# Substitutions in an antibody Fv modelled against flagellar FliJ

The starting design is an antibody Fv placed against a largely helical face of the flagellar protein FliJ from Panacagrimonas. Residues are numbered sequentially along each chain, not by an antibody scheme.

Target sequence: MTMSTQRLDVLTRLAESRTGQAAEEVARSRSGLNEQESRLLELRRYVEEYRARPLPQKPGLIANRELFLARLSEAERQQSRTVEAAAQTLRESTKCWLERRAGQRKFDVLQVAATHREARVAEERSQKQLDEFGTLAFGRSPDLSSN

Starting design: VH: DVQLQESGPSLVKPSQTLSLTCSVTGDTSRVTRVSWIRKFPGNRLEYMGFVMRIGITFYNPSLKSRISITRDTSKNQYYLDLNSVTTEDTATYYCANEHLDYWGQGTLVTVSA VL: DIVLTQSPATLSVTPGNSVSLSCRASQSISNYLHWYQQKSHESPRLLIKYATTLESGIPSRFSGSGSGTDFTLSINSVETEDFGMYFCQQSLDLPYTFGGGTKLEIK

Predicted starting complex, target first:
Amino acid sequence: MTMSTQRLDVLTRLAESRTGQAAEEVARSRSGLNEQESRLLELRRYVEEYRARPLPQKPGLIANRELFLARLSEAERQQSRTVEAAAQTLRESTKCWLERRAGQRKFDVLQVAATHREARVAEERSQKQLDEFGTLAFGRSPDLSSN
Amino acid sequence: DVQLQESGPSLVKPSQTLSLTCSVTGDTSRVTRVSWIRKFPGNRLEYMGFVMRIGITFYNPSLKSRISITRDTSKNQYYLDLNSVTTEDTATYYCANEHLDYWGQGTLVTVSA
Amino acid sequence: DIVLTQSPATLSVTPGNSVSLSCRASQSISNYLHWYQQKSHESPRLLIKYATTLESGIPSRFSGSGSGTDFTLSINSVETEDFGMYFCQQSLDLPYTFGGGTKLEIK
């Protein structure tokens, strides 16, 4: 199935725009993952610092420390899930970008083929005009012209 | 360098909620949690609590039922809400970073009828 | 809460003389004690962290000593810019707590 060069140019521009939008989504997803990883590292560093401190002397303060450490441990587990979700989002946006890029290559191939076809047709028209000039110069019939 | 700055109303009526904002500018990646501290008339300092960028909080037990500290990481802003204030909550309020080595300039909040 | 007791409450000194300010903790806080200066209408300024470590940009006439429960801030050859309030603060346990302060004033 062949299309005009004009129609293929529109489709190529659309494919390029969609690939660019997908690339922007990959960049946003990567930035999101980096932010969530940074937050996890910050939390882990705080927990490490907090655990390194000497135990308080009073039993009530020791209990408060244990309760706070339990809250921090739960936050760490939750943030790990958030990092995993961000990583999955990046994998999905990357897959989308790869699919859009492959589609763009398809229209690039079709555009080259259409340009080559138009150049060949223009060459055939030019040769036909030279043949008609030669036929008229020798008095030959127009029926010698090709269709 | 990091800069912190408090903003909010200077006068609050008793029983209302005191709400303050701490805006963090400069090298904001170096501020992983923000603390709120207040200084009463008579030069007594009280640590109120903190919030981490991840959202984990600690509140001084003396304030636990009245205090809320939140943040908006996209704006690099940190918020203090203190409910049901009385004249005893009149103080200069400061925000500071995690190690208390960078402080805002402070904002005086007066609770008066 | 860990209580920090500062003494004296007020210390009058002639510029050029040296002084020592005391901070005592209600239980051992190891070296988790920090010293701040606060002048009128300014925010607190960190001077000494972890009992003995001078903060960057702080003049060397300031020094800190002590561990456990008894801590001292020393100012060698007090200058006119040093007058104001001084606070100690512990970071061993939450909530962090501050001492009641020592006012350093001109004699």
């Amino acid at each position: 199935m062949t299309m005009s060069t004009q129609r293929l140019d529109v489709l190529t521009r659309l494919a390029e725009s969609r690939t660019g939008q997908a690339a922007e989504e990959v960049a946003r997803s990567r930035s999101g993952l980096n932010e969530q990883e940074s937050r996890l590292l910050e939390l882990r560093r705080y927990v490490e610092e907090y655990r390194a401190r000497p135990l308080p002397q009073k039993p009530g303060l020791i209990a408060n420390r244990e309760l706070f450490l339990a809250r921090l441990s739960e936050a760490e587990r939750q943030q790990s899930r958030t990092v995993e979700a961000a990583a999955q989002t990046l994998r999905e946006s990357t897959k989308c970008w790869l699919e859009r890029r492959a589609g763009q290559r398809k229209f690039d191939v079709l555009q080259v083929a259409a340009t080559h076809r138009e150049a060949r047709v223009a060459e055939e028209r030019s040769q036909k005009q030279l043949d008609e000039f030669g036929t008229l110069a020798f008095g030959r019939s127009p029926d010698l012209s090709s269709n | 360098d990091v800069q912190l700055q408090e903003s909010g109303p200077s006068l609050v009526k008793p029983s209302q909620t005191l709400s303050l904002t701490c805006s963090v500018t400069g090298d904001t990646s170096r501020v992983t949690r923000v603390s709120w501290i207040r200084k009463f008339p008579g030069n007594r300092l009280e640590y109120m609590g903190f919030v981490m960028r991840i959202g984990i909080t600690f509140y001084n037990p003396s304030l636990k039922s009245r205090i809320s500290i939140t943040r908006d990481t996209s704006k690099n802003q940190y918020y203090l809400d203190l409910n049901s204030v009385t004249t005893e909550d009149t103080a200069t309020y400061y925000c500071a970073n995690e190690h208390l080595d960078y402080w805002g300039q402070g904002t005086l909040v007066t609770v008066s009828a | 809460d860990i209580v920090l007791t500062q003494s004296p409450a007020t210390l009058s000194v002639t510029p050029g003389n040296s002084v020592s300010l005391s901070c005592r903790a209600s239980q051992s806080i190891s070296n988790y004690l920090h010293w701040y200066q606060q002048k009128s209408h300014e925010s607190p300024r960190l001077l000494i962290k972890y009992a003995t470590t001078l903060e960057s940009g702080i003049p060397s006439r300031f020094s800190g000593s002590g561990s456990g429960t008894d801590f001292t801030l020393s100012i060698n050859s007090v200058e006119t810019e040093d007058f104001g309030m001084y606070f100690c603060q512990q970071s061993l346990d939450l909530p962090y707590t501050f001492g009641g302060g020592t006012k350093l004033e001109i004699k």

All structures and effects described here come from computational prediction, not from measurement.

Heavy-chain CDR-H1 and CDR-H2 lie across the target helices, reaching Glu35, Glu42, Leu43, Tyr46, Arg71, Ala75 and Gln79. The light chain meets the target loop at Arg53 and Pro54 and also touches target Phe68.

## Heavy-chain R33S + light-chain L92Y

Heavy-chain Arg33 rests on target Tyr46, near the like charge of target Arg53, and light-chain Leu92 lies against target Pro54. Upon these substitutions, the complex is predicted to form less readily. The mutant cannot be placed with confidence. Serine may be too short to cover Tyr46, or tyrosine too bulky for the loop.

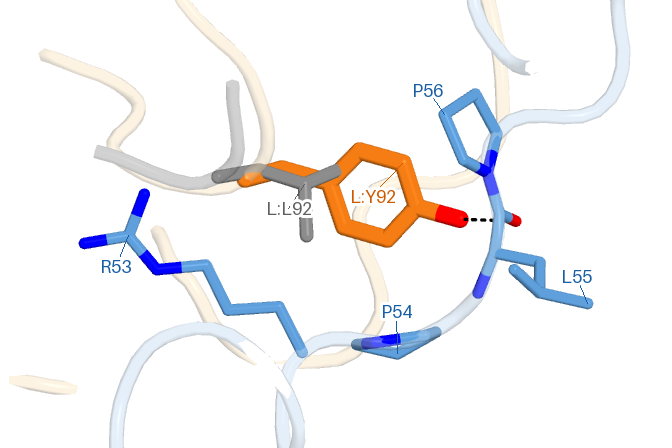
Light-chain L92Y beside target Arg53 to Pro56, with the old side chain gray, the new one orange and target residues blue. These views use one predicted model apiece and draw its polar contacts as dashes; the discussion ignores those that don't recur across predictions.

## Heavy-chain R33E + T57G

Heavy-chain Arg33 contacts target Tyr46, while the backbone of heavy-chain Thr57 hydrogen-bonds to target Arg71. In this mutant, predicted binding is diminished. Again no reliable pose emerges. Glutamate might have complemented target Arg53, but it may cover Tyr46 poorly, and glycine may loosen CDR-H2.

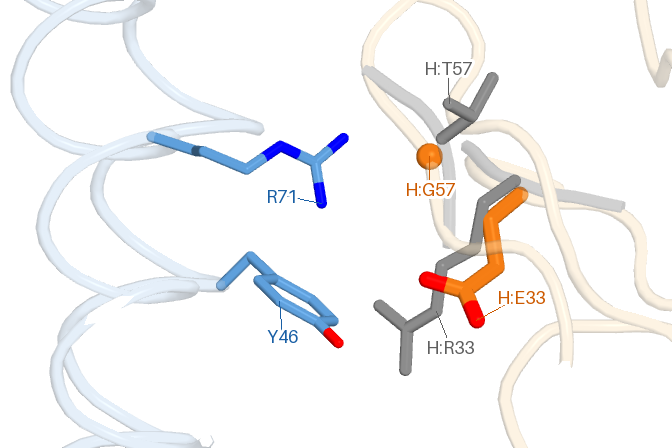
Heavy-chain R33E and T57G with target Tyr46 and Arg71.

## Light-chain L92R + Y96L

Light-chain Leu92 sits on target Pro54, and light-chain Tyr96 grazes target Arg53. It would seem that this pair leaves predicted affinity lower. Arg92 hydrogen-bonds to the target backbone at Pro54 and Leu55, while Leu96 makes no lasting contact. Exposed hydrogen bonds may not repay the loss of nonpolar packing, though removing the tyrosine could also be responsible.

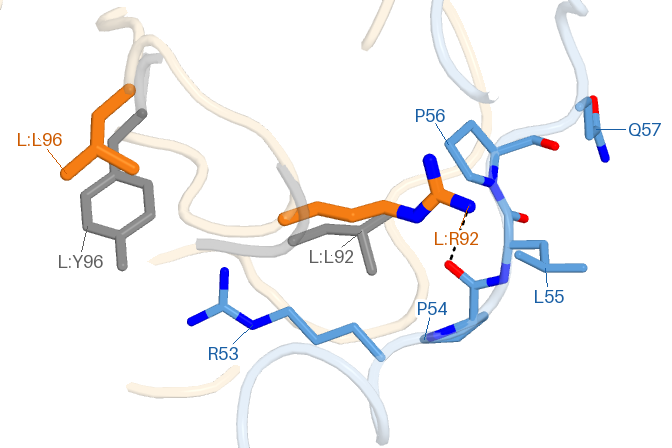
Light-chain L92R and Y96L beside target Arg53 to Gln57.

## Heavy-chain T57D + light-chain Q27R

Heavy-chain Thr57 meets target Arg71 through its backbone, and light-chain Gln27 brushes target Pro56, Gln57 and Leu61. The computed result is a setback. Asp57 keeps the backbone bond and adds a salt bridge to the same arginine, and heavy-chain Ile56 reaches target Leu72. However, Arg27 only skims Leu61, and light-chain Tyr32 leaves target Pro54. Poorer packing on the loop may outweigh the new charge pair.

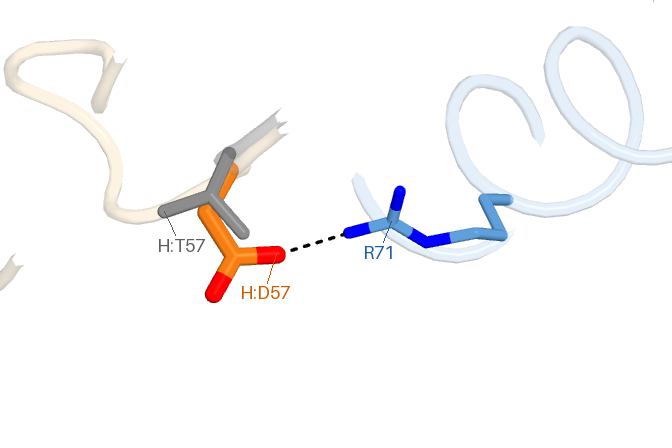
Heavy-chain T57D with target Arg71.

## Heavy-chain R53Y + light-chain Y32L

Heavy-chain Arg53 forms salt bridges with target Glu35 and Glu42, and light-chain Tyr32 covers target Arg53 and Pro54. With both replaced, the modelled complex forms less readily. Tyr53 leans on target Arg39 without the salt bridges, and Leu32 has no consistent partner. Hydrogen bonds gained elsewhere apparently do not make up for weakening both ends of the interface.

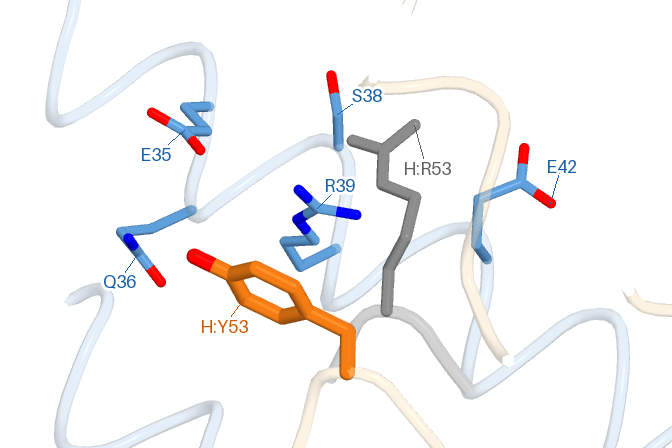
Heavy-chain R53Y with target Glu35, Arg39 and Glu42.

## Heavy-chain R53H + light-chain L92P

Heavy-chain Arg53 pairs with the two target glutamates, and light-chain Leu92 touches target Pro54. Predicted binding is preserved, and the starting design remains the best design so far. His53 lies against target Arg39, Pro92 contacts target Arg53 as well as Pro54, and heavy-chain Ile54 loses target Gln79. Either the salt bridges are dispensable or proline offsets their loss, which makes light-chain Tyr32 a plausible cause of the preceding setback.

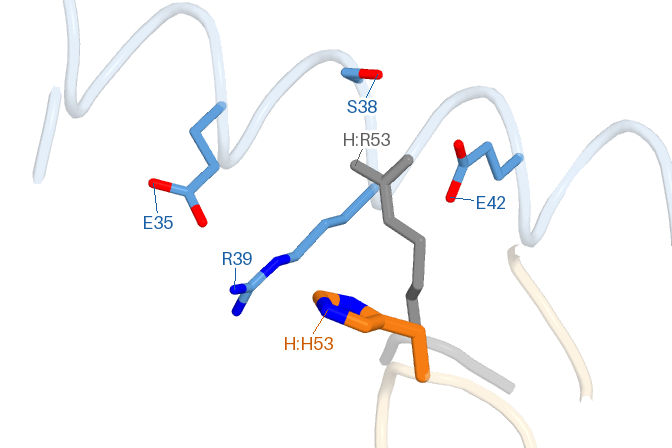
Heavy-chain R53H with target Glu35, Arg39 and Glu42.

## Heavy-chain T57Y + light-chain S91D

Heavy-chain Thr57 holds its backbone bond to target Arg71, and light-chain Ser91 lightly touches target Arg53. These substitutions seem to leave predicted affinity where it was, and neither is kept. Tyr57 retains the bond, as expected for a contact that needs no particular side chain. Asp91 adds a backbone hydrogen bond to target Arg53 without evident net benefit.

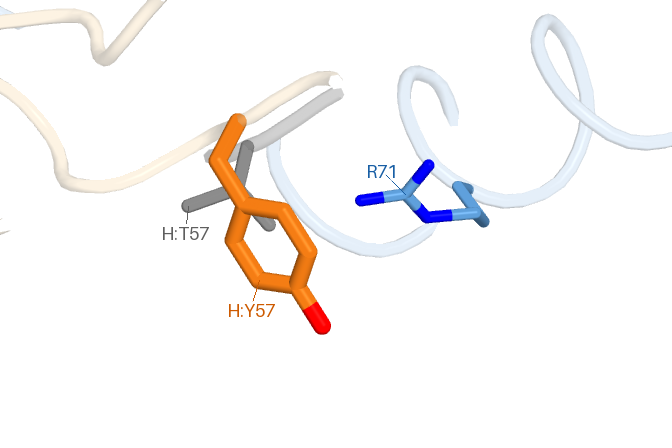
Heavy-chain T57Y with target Arg71.

## Heavy-chain I56F + light-chain L94P

Heavy-chain Ile56 contacts only target Ala75, and light-chain Leu94 lies on target Phe68. The predicted result is an improvement, and this mutant becomes the best design so far. Phe56 spans target Phe68, Arg71, Leu72 and Ala75, while Pro94 settles against target Tyr50. Light-chain Leu92 gains a backbone bond to target Arg53, although heavy-chain Met52 loses target Tyr46. The ring probably fills a mostly nonpolar patch that isoleucine only edges, but the proline may contribute too.

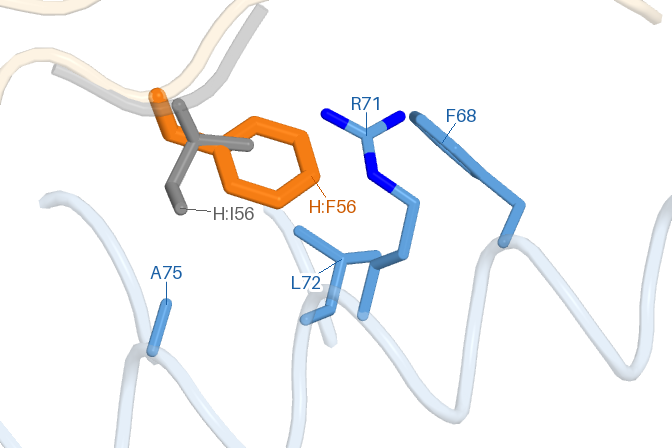
Heavy-chain I56F with target Phe68, Arg71, Leu72 and Ala75.

## Heavy-chain F50N + light-chain S30W

Heavy-chain Phe50 packs against target Tyr46, and light-chain Ser30 is at the fringe of target Pro54. Upon substitution, the complex is expected to form less readily. Trp30 now rests on Pro54, but Asn50 hardly reaches Tyr46. Heavy-chain Arg33 gains a salt bridge to target Glu49, while heavy-chain bonds to target Glu35 and Arg39 disappear. Losing the aromatic ring may shift the heavy chain on the helices.

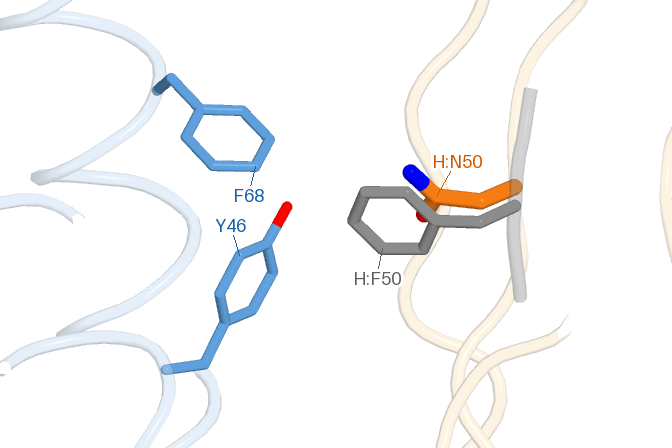
Heavy-chain F50N with target Tyr46 and Phe68.

## Heavy-chain I54S + light-chain D93E

Heavy-chain Ile54 lies against target Gln79, and light-chain Asp93 only just reaches target Tyr50. Predicted binding is enhanced, and both substitutions are carried forward. Ser54 sits against target Arg39 and Leu43, and heavy-chain Met52 regains target Tyr46. Glu93 packs against and hydrogen-bonds to Tyr50, and forms a salt bridge with target Arg65. Glutamate's extra reach may help, as may a closer fit of CDR-H2, but the two are not separated.

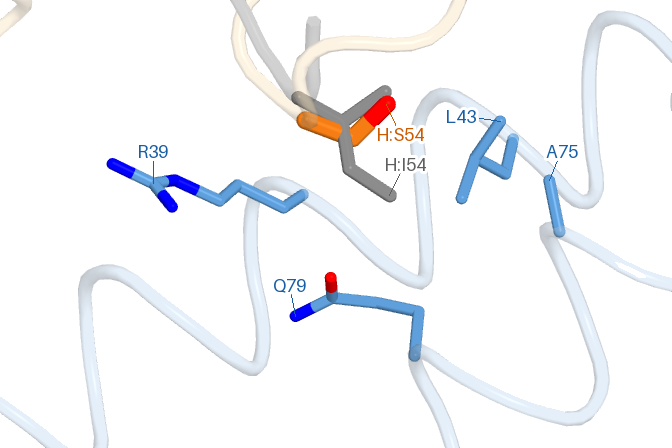
Heavy-chain I54S with target Arg39, Leu43, Ala75 and Gln79.

## Heavy-chain T32P + R33M

In CDR-H1, Thr32 touches target Glu42 and Arg33 touches target Tyr46. It would seem that this pair leaves predicted affinity higher, and it joins the best design so far. Pro32 and Met33 keep the same partners. Heavy-chain Glu98 gains a salt bridge with target Arg45, while heavy-chain Phe50 leaves Tyr46. Unlike serine or glutamate, methionine offers a long nonpolar surface, and it removes a positive charge near target arginines. That may account for the gain, as may stiffening of the loop by proline.

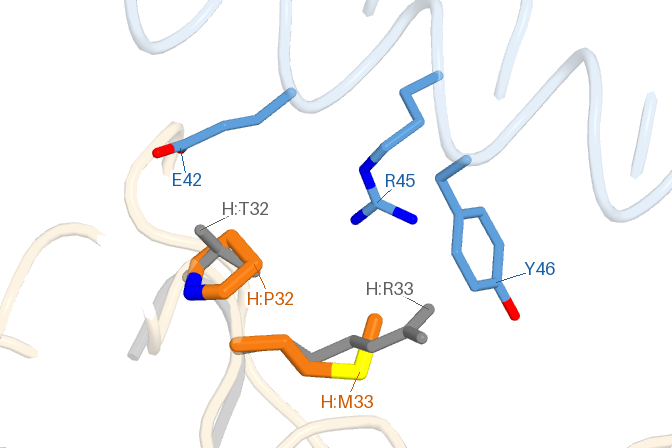
Heavy-chain T32P and R33M with target Glu42, Arg45 and Tyr46.

## Heavy-chain F56D + light-chain S30T

Heavy-chain Phe56 covers target Phe68, Arg71, Leu72 and Ala75, and light-chain Ser30 now contacts target Pro54. The computed result is a large setback. No dependable pose is found. Because serine to threonine is conservative, the likelier cause is putting a small charged group in place of the ring on a largely hydrophobic patch.

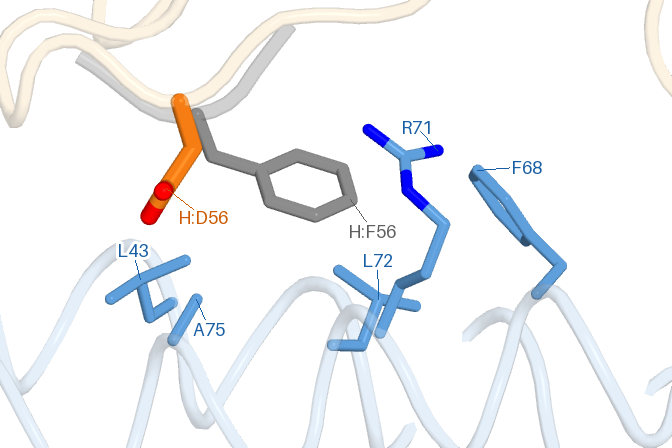
Heavy-chain F56D, overlaid on the earlier design's pose, with target Leu43, Phe68, Arg71, Leu72 and Ala75.

## Heavy-chain M52W + light-chain E93I

Heavy-chain Met52 touches target Glu42, Leu43 and Tyr46. Light-chain Glu93 packs against and hydrogen-bonds to target Tyr50, though its Arg65 salt bridge is no longer seen. With both replaced, the complex is predicted to form about as readily, so neither is kept. Trp52 has the same partners as methionine, but heavy-chain Met33 loses Tyr46 and heavy-chain Arg53 loses target Glu35. Ile93 turns to target Pro56, and light-chain Pro94 takes over Tyr50. The gains and losses may simply cancel.

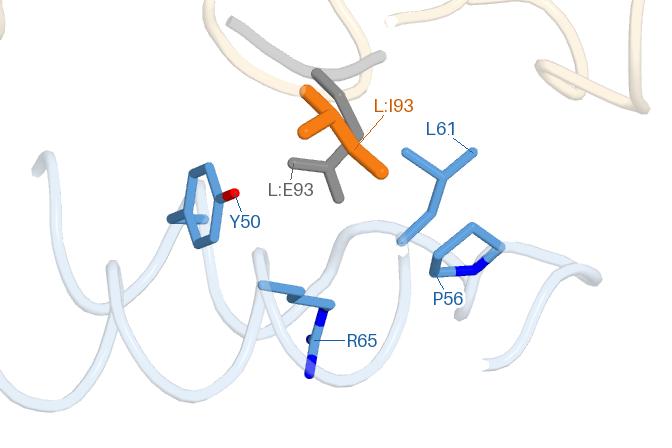
Light-chain E93I with target Tyr50, Pro56, Leu61 and Arg65.

## Heavy-chain S54L + light-chain S91R

Heavy-chain Ser54 contacts target Leu43, and light-chain Ser91 now has a backbone bond to target Arg53. Modelled binding is preserved, and the best design so far is unchanged. Leu54 touches target Arg39 and Leu43, and Arg91 keeps the backbone bond. The light chain adds contacts at target Pro56, Gln57 and Leu61, while heavy-chain Met52 loses target Glu42. Small size therefore seems unnecessary at heavy-chain position 54.

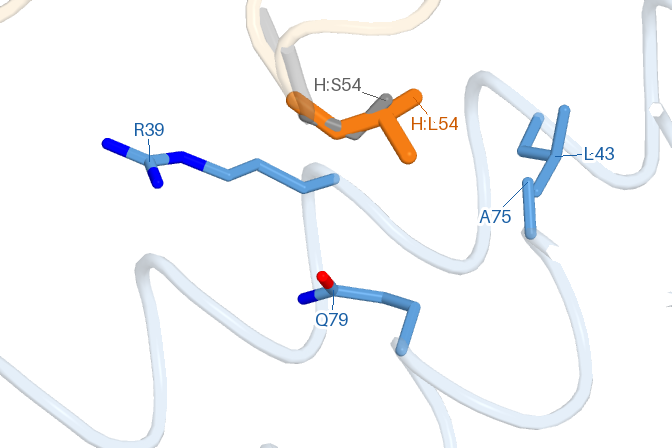
Heavy-chain S54L with target Arg39, Leu43, Ala75 and Gln79.

## Heavy-chain P32S + light-chain E93V

Heavy-chain Pro32 rests on target Glu42, and light-chain Glu93 engages target Tyr50. Predicted affinity appears to stay where it was, and the pair is not retained. Ser32 still touches Glu42. Val93, like isoleucine, moves to target Pro56, while light-chain Pro94 trades target Phe68 for Tyr50. Neither Pro32 nor Glu93 seems essential, which points tentatively to heavy-chain Met33 as the source of the earlier CDR-H1 gain.

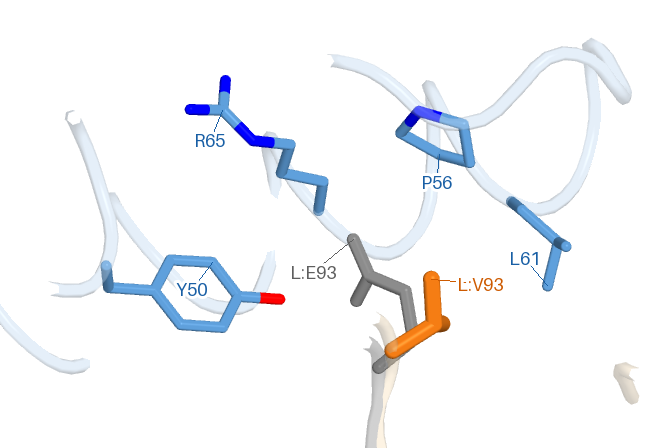
Light-chain E93V with target Tyr50, Pro56, Leu61 and Arg65.

## Final design

The best design overall carries heavy-chain T32P + R33M + I54S + I56F and light-chain D93E + L94P. It is predicted to bind far better than the starting design, with a confidently modelled interface.

Final design: VH: DVQLQESGPSLVKPSQTLSLTCSVTGDTSRVPMVSWIRKFPGNRLEYMGFVMRSGFTFYNPSLKSRISITRDTSKNQYYLDLNSVTTEDTATYYCANEHLDYWGQGTLVTVSA VL: DIVLTQSPATLSVTPGNSVSLSCRASQSISNYLHWYQQKSHESPRLLIKYATTLESGIPSRFSGSGSGTDFTLSINSVETEDFGMYFCQQSLEPPYTFGGGTKLEIK

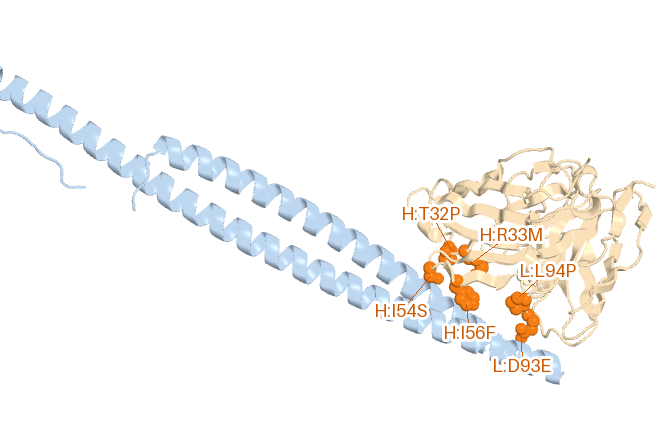
The final complex, with the target pale blue, the binder pale orange and side chains that differ from the start as orange spheres.

## What the target favors

Every mutant has two substitutions, so preferences at single positions are inferences. The predictions chiefly favor nonpolar coverage of the target helices. Heavy-chain position 56 suits an aromatic ring over target Phe68, Arg71, Leu72 and Ala75. Target Leu43 and Tyr46 suit long, uncharged side chains: methionine at heavy-chain 33, and methionine or tryptophan at 52. Heavy-chain Phe50 and light-chain Tyr32 appear worth keeping, as does leucine or proline at light-chain 92 against target Pro54.

Other positions are more permissive. Heavy-chain 32 accepts proline or serine, 53 arginine or histidine, and 54 serine or leucine. Light-chain 93 can be glutamate facing target Tyr50 or a branched hydrophobic residue facing target Pro56.

The predictions most strongly disfavor aspartate at heavy-chain 56. They also weigh against serine or glutamate at heavy-chain 33, tyrosine or arginine at light-chain 92, and giving up packing for an exposed hydrogen bond or salt bridge.